The target is a carrier domain-containing protein from Lachnospiraceae.

Target sequence: MKIYDFLLEKFIEMGFQEQELLGKEEFYELNLSSLEKVDLILAIQEKYGVTLELAELESMNIDTLEKYISRRE

Starting antibody Fv, with each chain numbered sequentially: VH: QVQLVQSGAEVKKPGASVKVSCKASGYTFTFRNMHWVRQAPGQGLEWMGRINPRNGGAKYAPRLQDRVTMTRDTSTSTVYMELSSLRSEDTAVYYCASKYRGRDYWGQGTTVTVSS VL: DVVMTQSPLSLPVTLGQPASISCKSSQSLVNSYGITFLNWFQQRPGQSPRRLIYQASDRSPGVPDRFSGSGSGTDFTLKISRVEAEDVGVYYCLQHFNQQPLFGQGTRLEIK

All structures and effects on binding described here are a model's predictions, not measurements.

The first variant is VH R54P + VL Y33R. VH R54 lies against target N31, hydrogen-bonds to its backbone and forms a salt bridge with target E36. VL Y33 hydrogen-bonds to target E56 and rests against E56, M60 and Y68. After these substitutions, the binder is predicted to bind more loosely, so the starting design remains the reference, the best design so far. The model cannot place the variant reliably. Proline gives up a salt bridge and arginine replaces an aromatic ring, and either could be responsible.

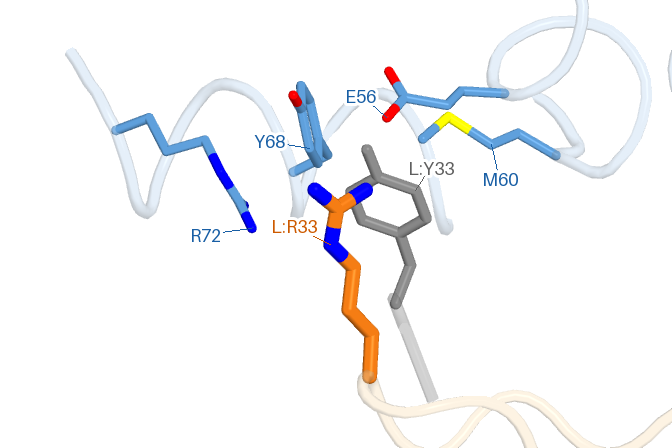
VL Y33R near target E56, M60, Y68 and R72, with the variant laid onto the earlier pose, the old side chain gray, the new one orange and target residues blue. Here and below, any dashes link polar atoms that lie close in one sampled model; some don't hold up in repeat predictions, and the text doesn't count them.

VH H35Y changes a CDR-H1 histidine that hydrogen-bonds to target E29. The model predicts that this leaves the interface about as strong as before, and the reference stays. Tyrosine keeps a bond to E29, packs against it and adds a bond to target Y28. However, VL F37 loses touch with target S59, and VL Q99 loses its bond to target E58. The gains and losses may simply cancel.

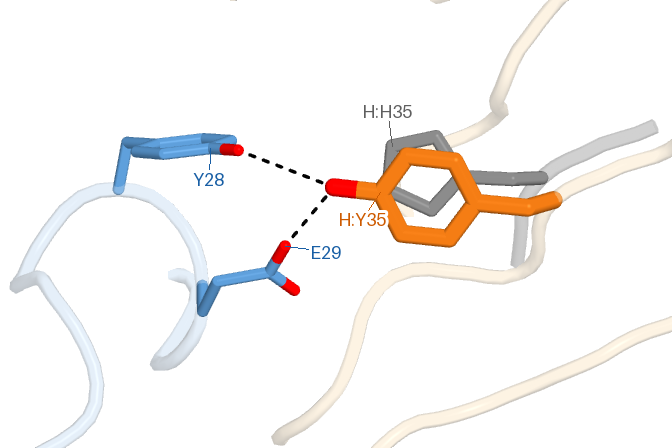
VH H35Y beside target Y28 and E29.

Next comes VH R32S + VL Q99W. VH R32 hydrogen-bonds to the backbone of target E20, lies against L30 and binds N31 through its own backbone. VL Q99, in CDR-L3, touches target Y28 and hydrogen-bonds to E58. With this pair, predicted binding suffers badly, and neither substitution is kept. No dependable pose emerges. Serine lacks arginine's reach and charge, while tryptophan may be too bulky, but their effects cannot be separated.

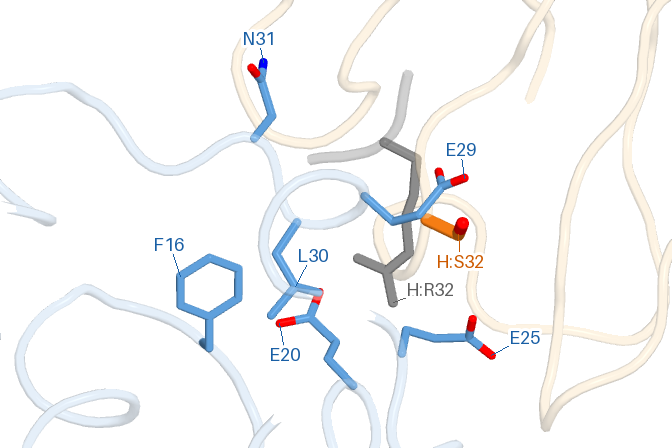
VH R32S with target F16, E20, E25, E29, L30 and N31.

VH R54Q changes only the CDR-H2 arginine that contacts target N31 and pairs with E36. The computed verdict is a large loss, and the reference stands. Again the binder's placement is uncertain. Glutamine can hydrogen-bond but has no charge, so this particular design may depend on VH R54 as its only salt-bridge partner for E36.

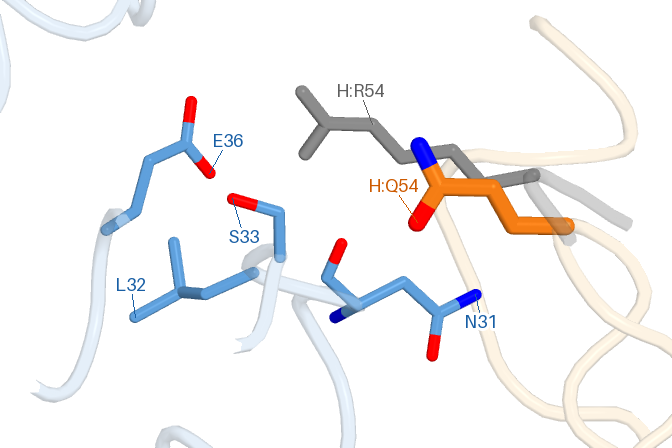
VH R54Q with target N31, L32, S33 and E36.

VH T28M replaces a CDR-H1 threonine that only grazes target E20. After this substitution, the binder is expected to bind much as before, and the reference is unchanged. Methionine finds no consistent partner. VH R101 gains contact with E20, while VH R32 loses its bond to the E20 backbone. VH position 28 seems too peripheral for a longer side chain to help.

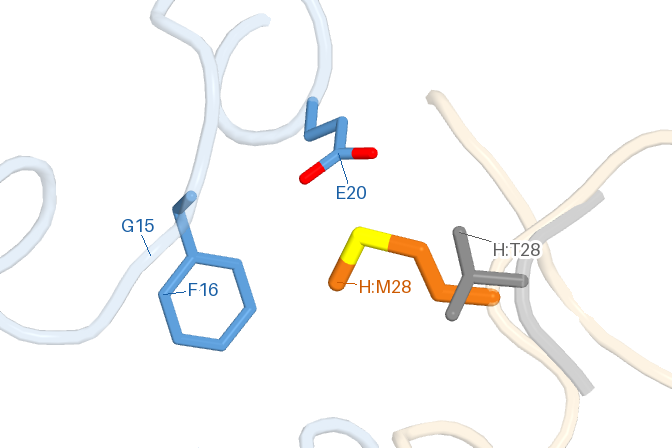
VH T28M near target G15, F16 and E20.

In VH P53A + VL I35H, the CDR-H2 proline has only a glancing contact with target N31, and the CDR-L1 isoleucine sits against target M60 and T64. The model predicts that the pair greatly strengthens the interface, and this variant becomes the reference. Alanine remains marginal to N31. Histidine packs against target E26 and T64 and hydrogen-bonds to both, and VL Y33 gains a bond to the backbone of target E56. A polar ring plausibly suits this site, since isoleucine's side chain cannot hydrogen-bond. Still, removing proline may also relax CDR-H2, so the credit belongs to the pair.

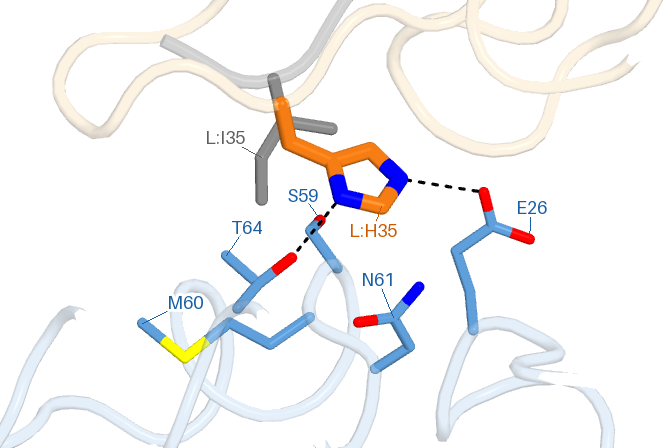
VL I35H with target E26, S59, M60, N61 and T64.

VL Y54F removes the hydroxyl from a framework tyrosine that just brushes target K24. Predicted binding improves, and the substitution joins the reference. Phenylalanine now packs against K24. Lysine has a long hydrocarbon stem beneath its charged tip, and a ring without a hydroxyl may settle against it more easily.

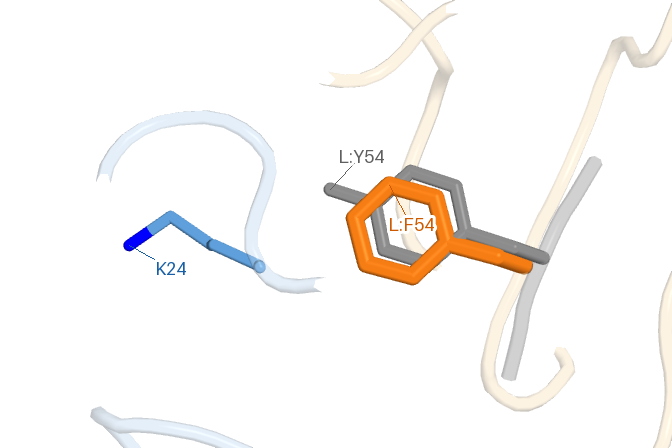
VL Y54F beside target K24.

VH Y100I replaces a CDR-H3 tyrosine that rests against target E20 in the current reference. The predicted verdict is neutral, so tyrosine stays. Isoleucine gives up E20 and makes only a faint contact with target E25. The ring's packing apparently contributes little.

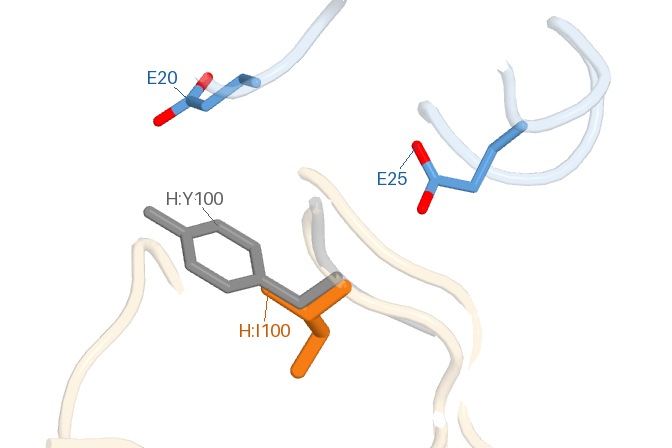
VH Y100I with target E20 and E25.

VL H35Y changes the histidine that hydrogen-bonds to target E26 and T64 and, in the current reference, packs against E26, M60, N61 and T64. After this substitution, the binder is predicted to bind more loosely, and histidine is retained. Tyrosine keeps the bond to E26 but loses the bond to T64, and it packs only against T64. VL H96 also loses contact with E26, although VH R32 regains its bond to the target E20 backbone. Histidine's compact ring, with two nitrogens, probably fits between E26 and T64 better than a longer ring with one hydroxyl.

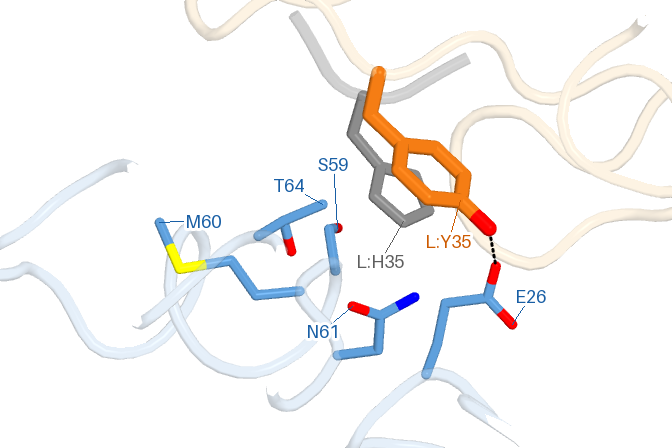
VL H35Y with target E26, S59, M60, N61 and T64.

VH F31R replaces a CDR-H1 phenylalanine lying against target G15 and F16. The model predicts that this strengthens the interface, and the variant becomes the reference. Arginine still packs against F16, and it adds hydrogen bonds to the backbones of target M14 and N31 and a salt bridge with E36. Its neighbor VH R32 gains a salt bridge with target E25. Arginine probably succeeds by doing two jobs: its stem preserves the packing while its charged tip reaches polar partners.

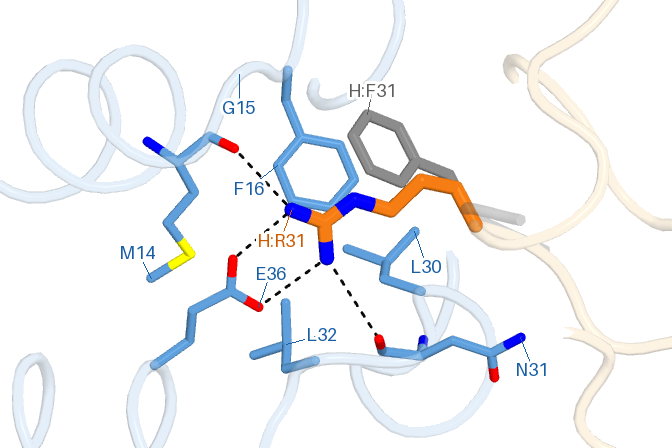
VH F31R with target M14, G15, F16, N31 and E36.

The next variant is VH N33A + VH G102L. VH N33 hydrogen-bonds to the backbone of target Y28 and to E29, against which it also packs. VH G102, in CDR-H3, binds target E25 through its backbone. Here predicted binding suffers severely, and the reference holds. Alanine keeps only a backbone-to-backbone bond with E29. Leucine preserves the E25 bond and touches target L22, K24 and E25. Elsewhere, VL D58 gains a salt bridge with K24, but VH K99 loses its bridge with E29 and VH R31 its bond to target N31. New contacts evidently need not make up for disturbed ones, though either substitution could cause the loss.

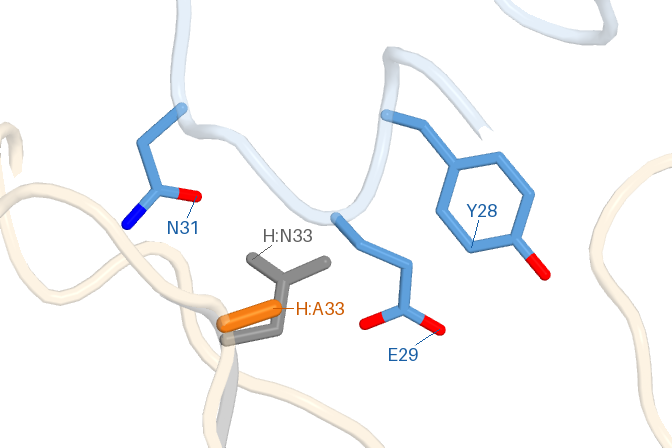
VH N33A with target Y28, E29 and N31.

VH K99F replaces a CDR-H3 lysine that lies along target E29 and forms a salt bridge with it. The computed verdict is no real change, and lysine stays. Phenylalanine packs against target E25 instead. The salt bridge seems dispensable, perhaps because VH N33 and VH H35 also serve E29, or because the new packing compensates.

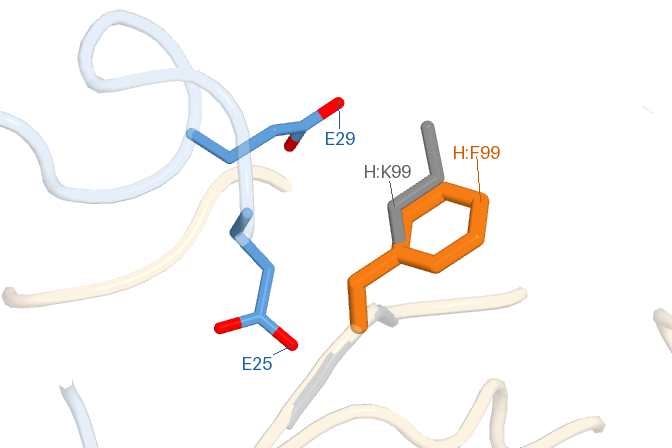
VH K99F with target E25 and E29.

VH G102P changes only the glycine whose backbone hydrogen-bonds to target E25. After this substitution, the binder is expected to bind far more loosely, so glycine remains. Proline makes no lasting contact with the target. The neighboring VH R101 also loses its backbone bond to E25, and VH R31 loses its bond to target N31. Proline has no backbone NH to donate and restricts the loop's shape. More generally, this part of CDR-H3 may need glycine's flexibility and small size.

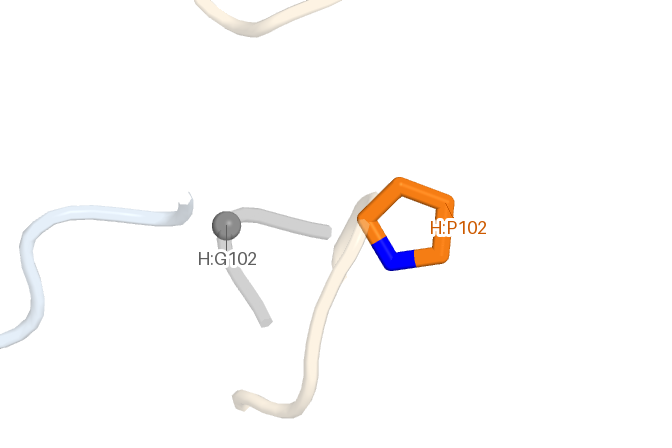
VH G102P, with the earlier binder laid onto the new pose and no target residue near enough to draw.

In VH R31L + VH G102Y, the arginine being replaced contacts target M14, F16, N31 and E36, and the glycine supplies its backbone bond to target E25. The model predicts that the pair greatly weakens the interface, and it is set aside. Leucine only skims target E20, E29, L30 and N31. Tyrosine lies against target L22 and G23 without the E25 bond, and VH R32 loses a salt bridge it had with E20. Both positions give up polar contacts, so both may contribute.

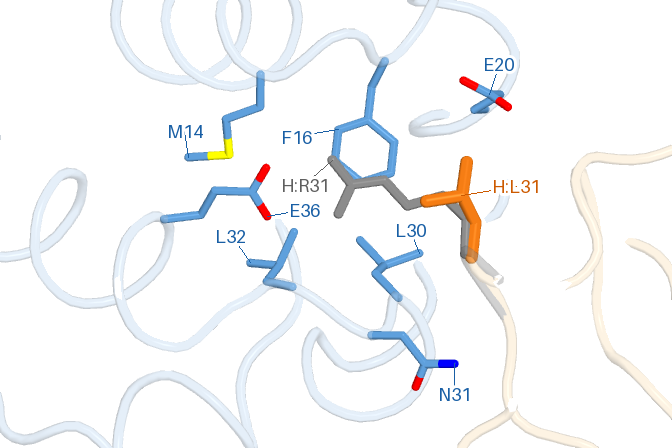
VH R31L with target M14, F16, E20, L30, N31 and E36.

VH R54M returns to the arginine that now packs against target N31 and S33, bonds to the N31 backbone and pairs with E36. Predicted binding is essentially unaffected, and the reference keeps arginine. Methionine makes only slight contact with N31, and VH K99 loses its salt bridge with target E29. Why is this tolerated when VH R54Q was so costly? One plausible answer is that VH R31 now also pairs with E36, making the second arginine expendable. Both the replacement and the background differ, however, so this remains an inference.

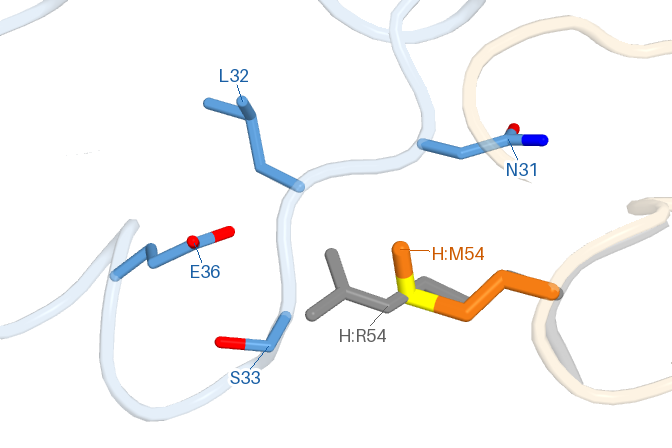
VH R54M with target N31, L32, S33 and E36.

VL Y33R + VL F37M changes two aromatic residues in CDR-L1. VL Y33 bonds to the backbone of target E56 and covers E56, M60, T64 and Y68, while VL F37 rests on target S59. The predicted verdict is a large loss, and both rings stay. Arginine keeps much of the packing and forms a salt bridge with E56, but it comes close to the positive charge of target R72. Methionine scarcely reaches target E26 and S59, and VL H35 loses its contacts with E26 and N61. Charge repulsion, poorer packing or both may outweigh the new bridge.

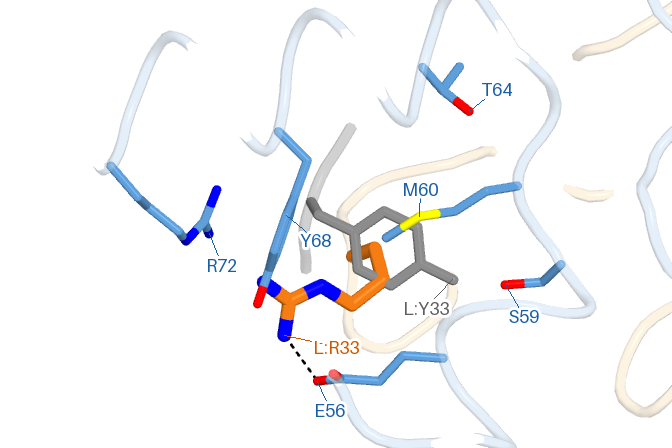
VL Y33R with target E56, M60, T64, Y68 and R72.

VH R31F + VH N33A replaces the arginine that contacts target M14, F16, N31 and E36, along with the asparagine that bonds to target Y28 and E29. After these substitutions, the binder is predicted to bind more loosely, and the reference stands. Phenylalanine returns to G15 and F16 without arginine's polar contacts. Alanine touches E29 and shares a backbone bond with it, but the Y28 bond is gone, as is the bond from VH N52 to target N31. Undoing VH F31R could explain the loss by itself, so the cost of VH N33A is unresolved.

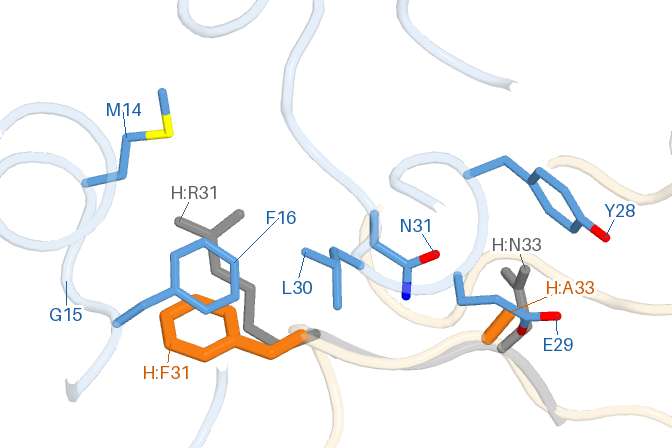
VH R31F + VH N33A with target M14, G15, F16, Y28, E29 and N31.

VH G102S + VL F37L changes the glycine bonded to target E25 and the phenylalanine resting on target S59. The model predicts that this weakens the interface sharply, and neither substitution is adopted. Serine keeps the E25 bond, touches target G23 and bonds to its backbone. Leucine leaves S59 and only grazes target E26. VL H35 loses its bond to E26, and VH R32 trades its salt bridge with target E20 for a backbone bond. Even a small side chain may disturb CDR-H3, but the missing VL ring is an equally possible cause.

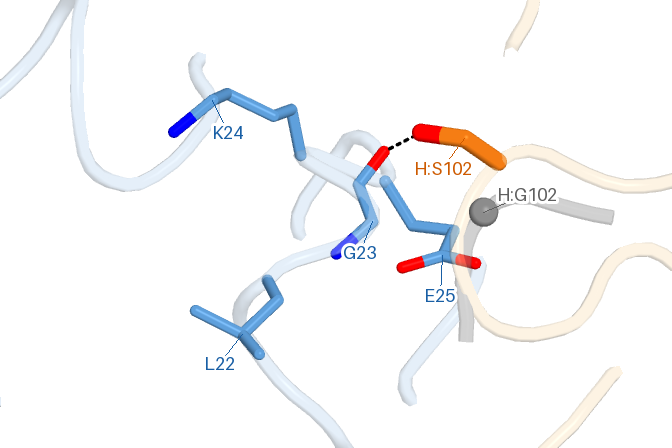
VH G102S with target L22, G23, K24 and E25.

The best design overall carries VH F31R + VH P53A + VL I35H + VL Y54F. It is predicted to bind far better than the starting design, and its interface is modelled with confidence.

Final sequence: VH: QVQLVQSGAEVKKPGASVKVSCKASGYTFTRRNMHWVRQAPGQGLEWMGRINARNGGAKYAPRLQDRVTMTRDTSTSTVYMELSSLRSEDTAVYYCASKYRGRDYWGQGTTVTVSS VL: DVVMTQSPLSLPVTLGQPASISCKSSQSLVNSYGHTFLNWFQQRPGQSPRRLIFQASDRSPGVPDRFSGSGSGTDFTLKISRVEAEDVGVYYCLQHFNQQPLFGQGTRLEIK

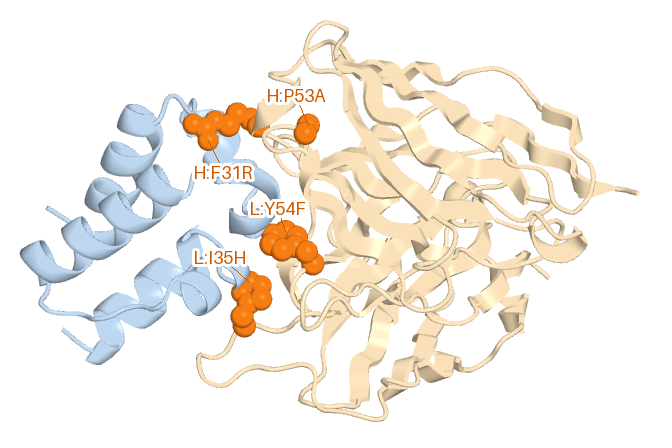
The whole final complex, with the target pale blue, the binder pale orange and the side chains that differ from the start shown as orange spheres.

For this target, the predictions favor a binder that meets an acidic surface with well-placed positive charges and hydrogen bonds. VH R31 pairs with target E36 while packing against F16, and VH R32 pairs with target E20 and E25. VH T30 and VH N52 hydrogen-bond to target N31, and VH N33 and VH H35 to target E29. On the VL side, the predictions favor histidine at 35, between target E26 and T64, and phenylalanine at 54, against target K24. The rings of VL Y33, over target M60 and Y68, and VL F37, on target S59, look worth keeping, although they, like VH R32 and VH N33, were only changed in pairs.

There is modelled tolerance at VH 28, 35, 99 and 100, and for methionine at VH 54 with VH R31 present. The predictions argue against leaving target E36 without a positive partner, putting tyrosine at VL 35 and, less certainly, placing a positive charge near target R72. They also favor keeping glycine at VH 102, beside target E25: every variant that replaces it fares much worse, though only proline was tried alone.